# Swapping side chains in a nanobody against a Lachnospiraceae cation transporter

The binder covers a target surface of mixed chemistry. A helical stretch presents phenylalanine, leucine and threonine, strands add isoleucine and glutamine, and loops carry negatively charged aspartates. The target is a cation transporter from unclassified Lachnospiraceae, possibly just one domain of it, and the binder is a 113-residue nanobody (VHH). Every structure and binding effect described here is predicted by computation, not measured.

Target sequence: MKKTFILEDLDCAHCAQKIEDKVASFDGVSNCKVTFLTQKLVYDVEDDKDKEVEEKMRKFVKETEPDVTVKKA

Starting nanobody: QVQLVESGGGLVQPGRSLRLSCAASGYAVSEHDMAWYRQAPGKQRELVASIFRRGSTAYADSVKGRFTISRDNGKNTVYLQMNSLKPEDTAVYYCNVLHSSYWGQGTQVTVSS

Modelled complex:
Amino acid sequence: MKKTFILEDLDCAHCAQKIEDKVASFDGVSNCKVTFLTQKLVYDVEDDKDKEVEEKMRKFVKETEPDVTVKKA
Amino acid sequence: QVQLVESGGGLVQPGRSLRLSCAASGYAVSEHDMAWYRQAPGKQRELVASIFRRGSTAYADSVKGRFTISRDNGKNTVYLQMNSLKPEDTAVYYCNVLHSSYWGQGTQVTVSS
Repeated sequence: MKKTFILEDLDCAHCAQKIEDKVASFDGVSNCKVTFLTQKLVYDVEDDKDKEVEEKMRKFVKETEPDVTVKKA
Repeated sequence: QVQLVESGGGLVQPGRSLRLSCAASGYAVSEHDMAWYRQAPGKQRELVASIFRRGSTAYADSVKGRFTISRDNGKNTVYLQMNSLKPEDTAVYYCNVLHSSYWGQGTQVTVSS
């Protein structure tokens, strides 16, 4: 399934790349892209891993970019 | 009522400049992520520049180095300075809050010899 999130207050391209690389490494994730211009995180995830991946993604973002709020698009 | 009014478009020759304005009423542009989009005939609307509420900016690759987004919080206005215009920049330009689904009428920019 395709998932889209807004990374509100994401404010640098390097930070966008860090998030993209980390989420792309999660088991069950493909086609992961973070675009700084739009502040969007998009990925495909296996249906049975959707919630697990989202939880890991939100934790990583909070730990590394505490000013960023993850919102569903 | 919340409104965004785009202006400053026109017909210009390639290599020239235009400055677009986006006057907001009903809310403060400083409190939102603001953006300029464009739509050429027969194409999907595309995002060309963003100015985030914390002040950083980002641009589509096709306009980097030529376009500059800015805002004047005192005038509650967002600007797009467009330098070195090309025929490929011909489009209707829209100002909006980033990711909003509301669209005004926009302002036409035509770059032609």

Residues are numbered sequentially along each chain, not by an antibody scheme. At the start, the binder's framework residue L47 rests on target L37 and T38. In CDR2, S50 hydrogen-bonds to the backbone of target L37, F52 lies against target F36 and Q39, and A58 meets target F36 and L37. Binder R53 forms salt bridges with target E8 and D9, and binder R54 with target D67. In CDR3, H99 contacts target I6, T38 and K40.

Each mutant is made by swapping binder residues in the running best, which at first is the starting nanobody.

1. Do S56→V and S100→T leave predicted binding better or worse than that of the running best? Neither; it looks about equal, and the swaps are not kept. S56 in CDR2 only grazes target D11 and F36, and S100 in CDR3 has no steady contact, so there may be little to lose. The mutant has no reliable pose to show what the new side chains do.

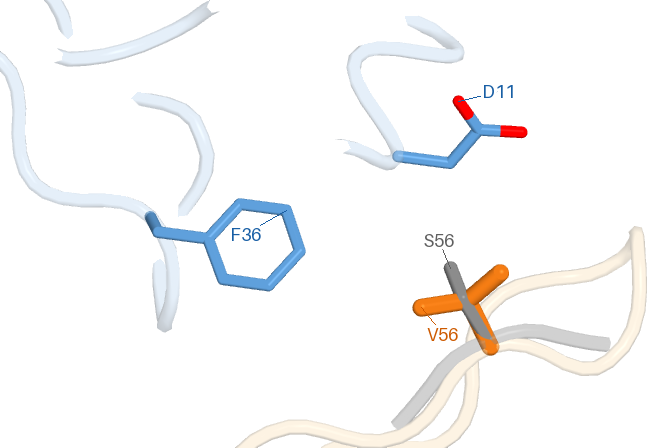
S56→V beside target D11 and F36, with the old side chain gray, the new one orange and target residues blue. Each close-up shows one of several predicted models, with close polar atoms joined by dashes; the description keeps to bonds found in a majority of the models.

2. Are D33→N and S50→R expected to hurt or help binding? They hurt. D33 in CDR1 only brushes target Q39, while S50 bonds to the backbone of target L37. A long arginine may not fit where serine sits so near the target, but the mutant cannot be placed with confidence, and either swap could be responsible.

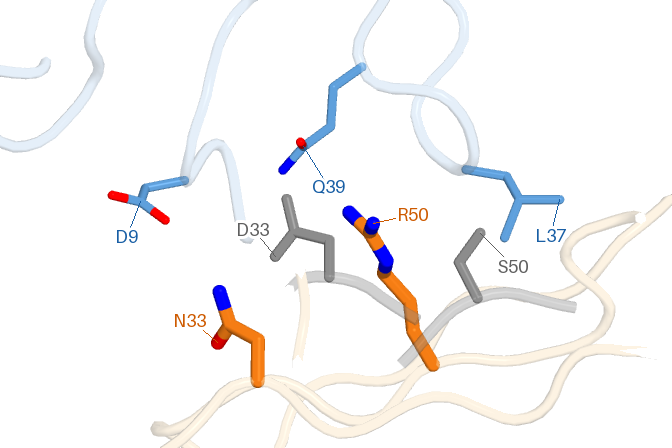
S50→R and D33→N with target D9, L37 and Q39.

3. Is predicted binding gained or reduced with F52→Y and S56→E? It is reduced. Tyrosine adds a hydroxyl to the ring that lies against target F36 and Q39, and glutamate brings negative charge to a position near target D11. Either a poorly accommodated hydroxyl or charge repulsion is plausible, though the new contacts are uncertain.

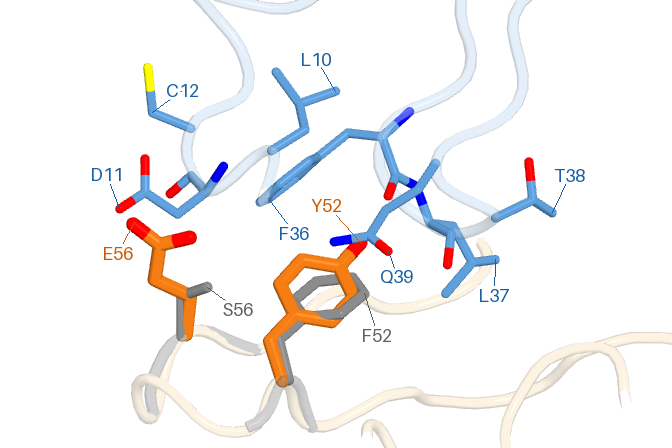
F52→Y and S56→E laid onto the earlier pose, near target D11, F36 and Q39.

4. Does the mutant with S50→L and Y59→L retain, exceed or fall short of the running best's computed binding? It falls short. Leucine is bulkier than S50 and has no hydroxyl to offer the backbone of target L37. Y59, also in CDR2, hardly reaches that residue. Position 50 is the likelier cause, but no dependable pose supports this.

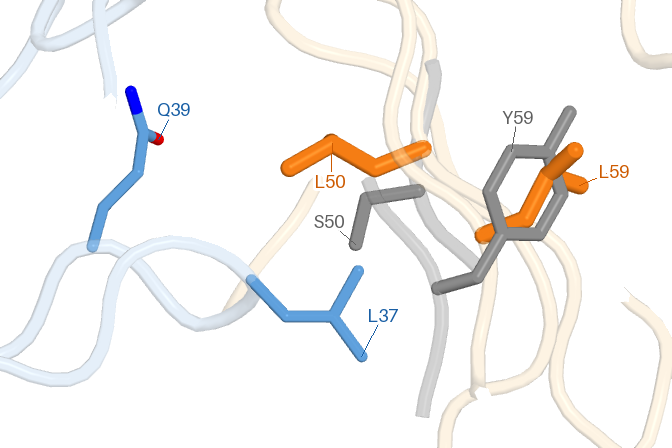
S50→L and Y59→L with target L37 and Q39.

5. Are S50→T and F52→D tolerated without loss of predicted affinity? No, affinity is predicted to drop. Threonine keeps a hydroxyl but adds a methyl beside target L37. Aspartate replaces the ring covering target F36 and Q39 with a short, charged group, a poor match for an aromatic surface near acidic loops. Both may cost something, although the mutant's placement is unresolved.

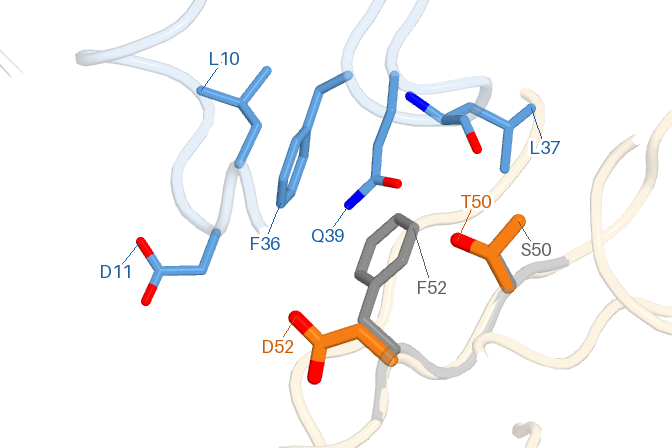
F52→D and S50→T laid onto the earlier pose, near target D11, F36, L37 and Q39.

6. With R54→Q and A58→V, is modelled binding better or worse? It is worse. R54 contacts target D9 and makes a salt bridge with target D67, which neutral glutamine cannot do. Valine needs more room than A58 takes against target F36 and L37. The paired swaps and uncertain pose leave lost charge and added bulk inseparable.

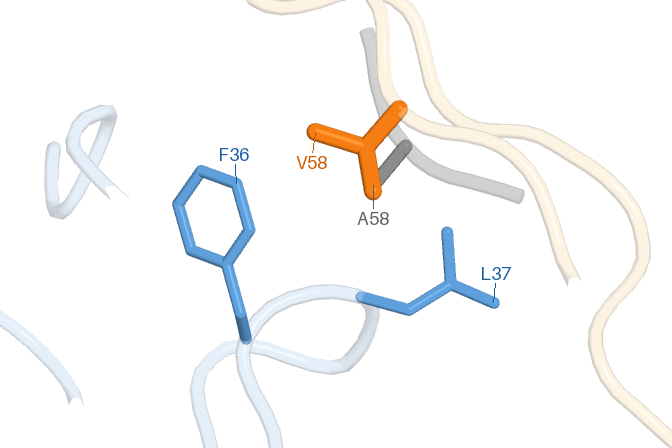
A58→V with target F36 and L37.

7. Does A58→T alone hurt or help predicted binding? It hurts, and here the cost belongs to one position. Alanine sets a single methyl against target F36 and L37. Threonine yields no trustworthy pose, but its branched side chain probably crowds this nonpolar spot, as valine's might.

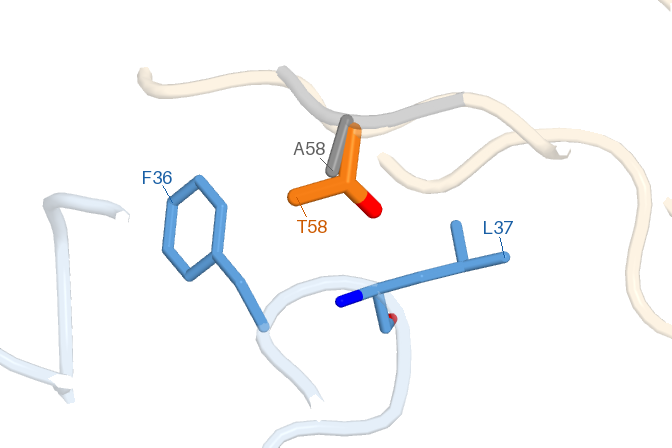
A58→T laid onto the earlier pose, beside target F36 and L37.

8. Is computed binding gained or reduced with R53→V and L98→A? It is reduced, so the starting nanobody remains the running best. Valine cannot replace the salt bridges from R53 to target E8 and D9, whereas L98 in CDR3 only skims target L37, T38 and Q39. Lost charge pairing is the natural inference, though neither swap is isolated and the new geometry is unclear.

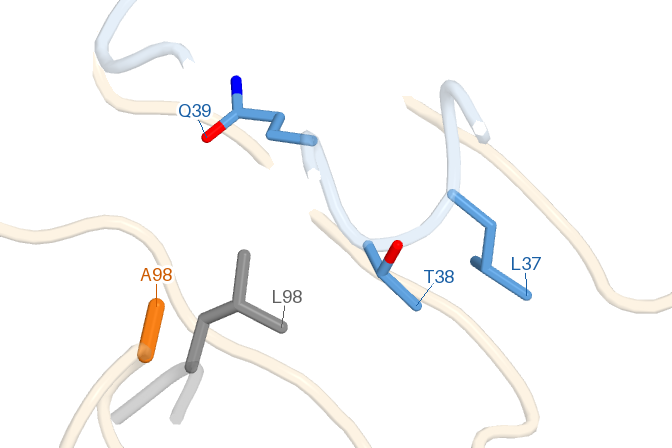
L98→A laid onto the earlier pose, beside target L37, T38 and Q39.

9. Is the mutant with H32→S and D33→G predicted to retain, exceed or fall short of the running best's binding? It exceeds it, and both CDR1 swaps are carried forward. Position 32 has no steady contact before or after, and glycine gives up the faint touch of D33 on target Q39. Elsewhere, binder F52 gains contact with target L37, and binder R54 loses contact with target D9. Removing a negative charge may suit this acidic site, but the contacts do not clearly explain the gain.

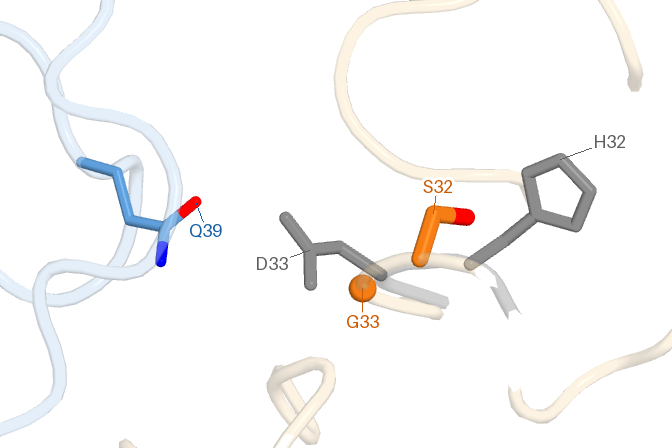
D33→G and H32→S with target Q39.

10. Can the binder take S50→D and A58→L without losing predicted affinity? No, the computed loss is large. Aspartate puts a charge where serine bonds to the backbone of target L37, and leucine puts a much larger group against target F36 and L37. No convincing pose emerges, but the result fits the idea that both positions are short of space.

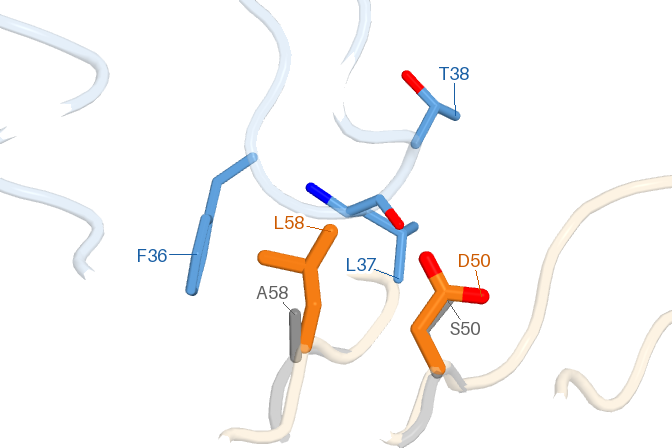
A58→L and S50→D laid onto the earlier pose, near target F36, L37 and T38.

11. Does S50→A leave the nanobody binding better or worse in the prediction? Better, and it joins the running best. The hydrogen bond to the backbone of target L37 disappears, leaving only a light touch. Binder F52 trades contact with target L37 for target D11, and binder H99 loses its bond to the backbone of target T38. A hydroxyl must shed water to enter an interface, so serine's bond may not repay that cost, while the smaller alanine may fit more easily.

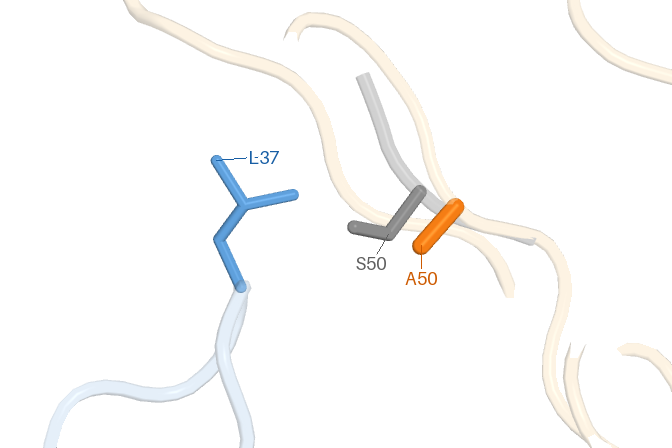
S50→A beside target L37.

12. Do A58→V and Y59→K hurt or help modelled binding? They hurt badly. Valine again enlarges the alanine lying against target F36 and L37, while lysine replaces a tyrosine that scarcely meets target L37. Crowding at position 58 would agree with the threonine result, but the pose is unreliable and lysine may contribute.

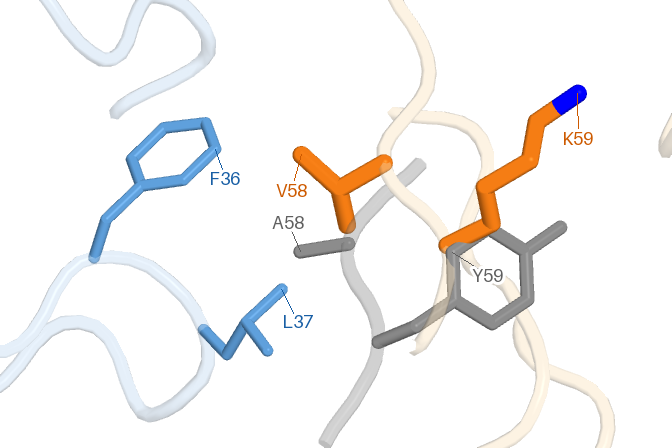
A58→V and Y59→K with target F36 and L37.

13. Is predicted binding gained or reduced with S56→V and Y59→D? It is gained by a large margin, and both swaps enter the running best. By this stage S56 rests on target D11 and hydrogen-bonds to its backbone; valine keeps the contact without the bond. Aspartate at 59, like tyrosine, only grazes target L37. These contacts do not account for so large a gain. S56→V also appears in the neutral first mutant, so the benefit may come from Y59→D, from the pair, or from their combination with the swaps already kept.

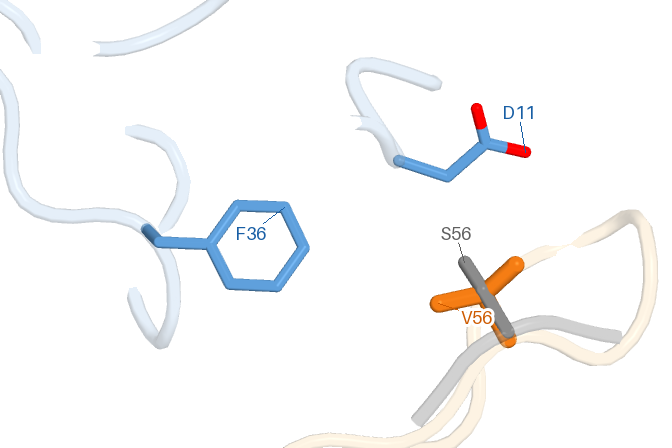
S56→V with target D11 and F36.

14. Does the mutant with A50→P and F52→I retain, exceed or fall short of the running best's predicted binding? It falls far short and has no dependable pose. F52 now spans target D11, F36 and Q39, which isoleucine may cover less well than a flat ring. Proline, replacing the alanine next to target L37, removes a backbone hydrogen-bond donor and could distort the start of CDR2.

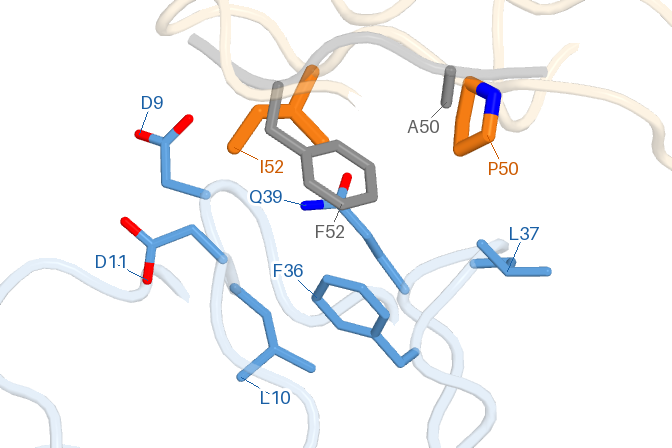
F52→I and A50→P near target D11, F36, L37 and Q39.

15. Is L98→F tolerated without loss of computed affinity? Yes, it is about unchanged, and the swap is not kept. Leucine just reaches target Q39, whereas phenylalanine lies against both target T38 and Q39. This CDR3 position appears to have room for a ring, but more contact does not automatically mean stronger predicted binding.

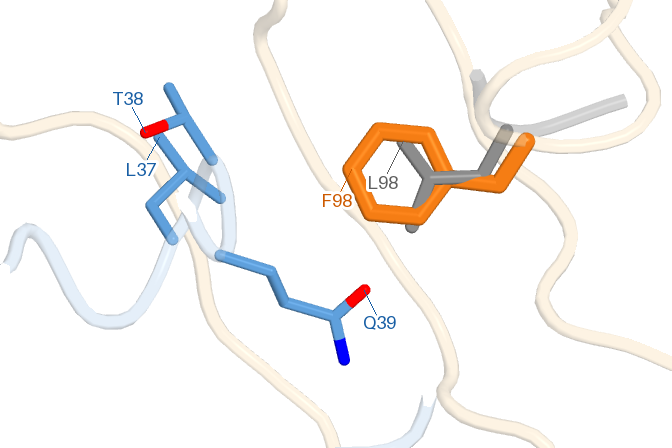
L98→F with target L37, T38 and Q39.

16. Do R53→S and A58→V leave expected binding better or worse? Far worse. Serine cannot keep the salt bridge from R53 to target D9, and valine adds bulk against target F36 and L37. Each echoes an earlier loss, but their shares are unknown and the mutant's position on the target is uncertain.

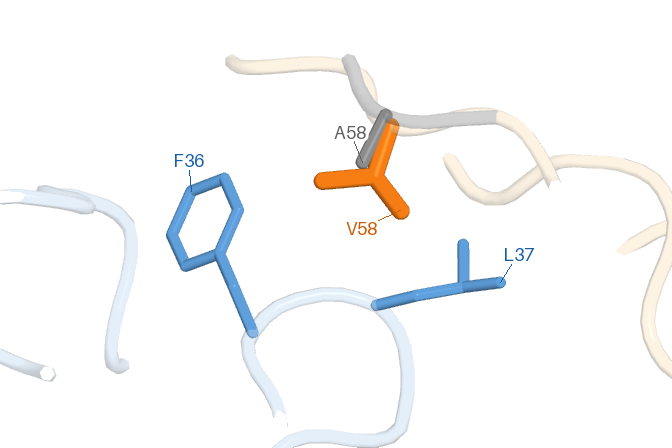
A58→V laid onto the earlier pose, beside target F36 and L37.

17. Are F52→G and D59→P predicted to hurt or help binding? They hurt greatly. Glycine removes the whole side chain that covers target D11, F36 and Q39. D59 has little contact with target L37, but proline could strain the backbone next to binder A58. Without a reliable pose, both explanations remain inferences.

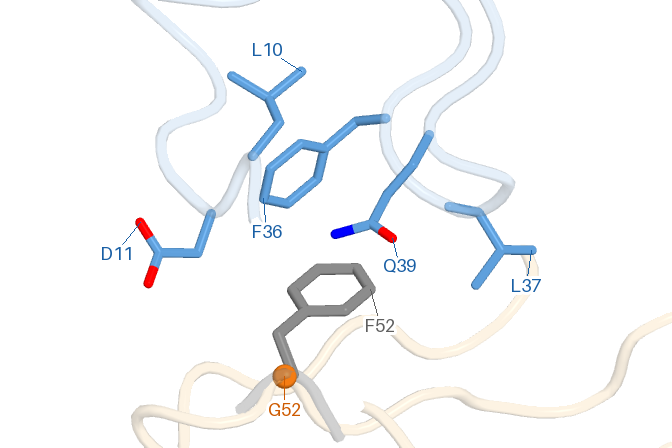
F52→G laid onto the earlier pose, near target D11, F36 and Q39.

18. Is modelled binding gained or reduced with A50→I? It is sharply reduced. Isoleucine presses on target L37, which alanine only brushes, but binder A58 loses its contacts with target F36 and L37, and binder L47 loses target T38. The larger side chain seems to act as a wedge, improving its own contact while holding its neighbours away from the helix.

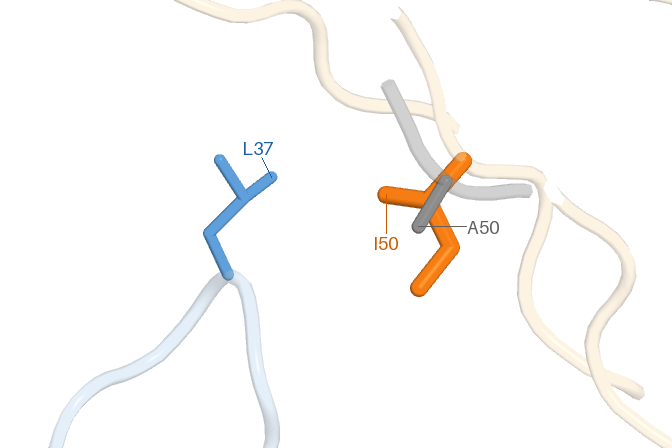
A50→I beside target L37.

19. Does the mutant with A50→V and V56→H retain, exceed or fall short of the running best's computed binding? It falls far short. Histidine keeps the contact with target D11 and adds a hydrogen bond to its backbone. Valine at 50 settles against target L37, while binder L47 again loses target T38. The resemblance to A50→I suggests that bulk at position 50 is the problem, though histidine may share the cost.

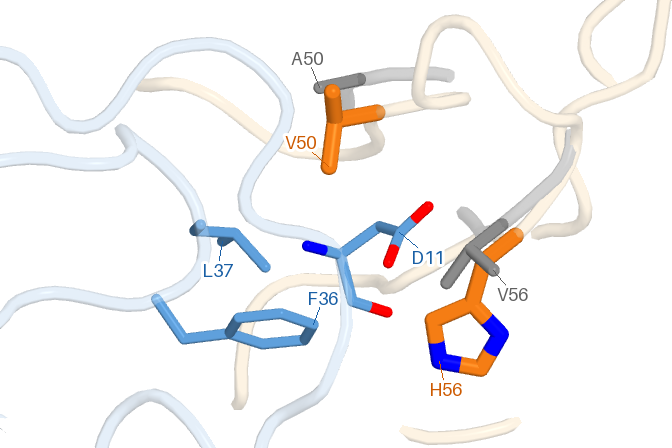
V56→H and A50→V with target D11, F36 and L37.

The overall best is mutant 13, which carries H32→S, D33→G, S50→A, S56→V and Y59→D. It is predicted to bind far better than the starting nanobody, and its interface is modelled with confidence.

Final nanobody: QVQLVESGGGLVQPGRSLRLSCAASGYAVSESGMAWYRQAPGKQRELVAAIFRRGVTADADSVKGRFTISRDNGKNTVYLQMNSLKPEDTAVYYCNVLHSSYWGQGTQVTVSS

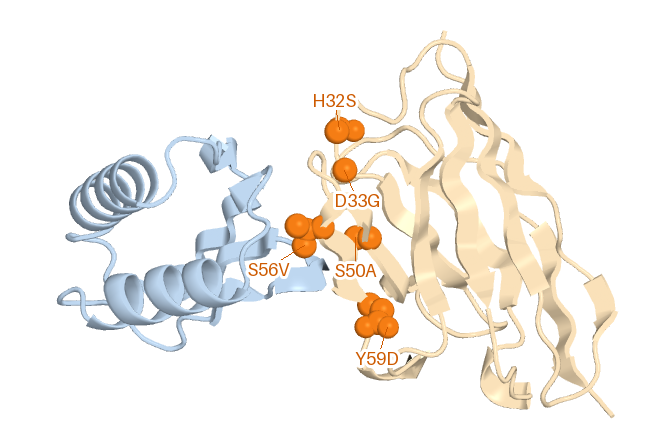
The whole final complex, with the target pale blue, the binder pale orange and side chains that differ from the start as orange spheres.

The predictions favor a binder that sits close against the target's F36, L37 and T38 helix. That calls for alanine at binder positions 50 and 58, where single swaps to larger residues weaken predicted binding, alongside the nonpolar contact from framework L47. They also favor keeping binder F52 across target D11, F36 and Q39, and the positive charges of binder R53 and R54 opposite target D9 and D67, although these positions are changed only in paired swaps. Binder H99 completes the interface by resting on target I6 and hydrogen-bonding to target Q39; like L47, it is never varied.

Around this core, the predictions favor two binder pairs: small S32 and G33 in CDR1, and V56 against target D11 together with D59 at the edge. Position 98 accepts leucine or phenylalanine. The changes they disfavor are adding bulk at 50 or 58 and, less certainly, replacing F52, removing either arginine or putting proline at 50 or 59. On this surface, an extra hydrogen bond or local contact appears to matter less than letting the neighbouring residues stay close to the target.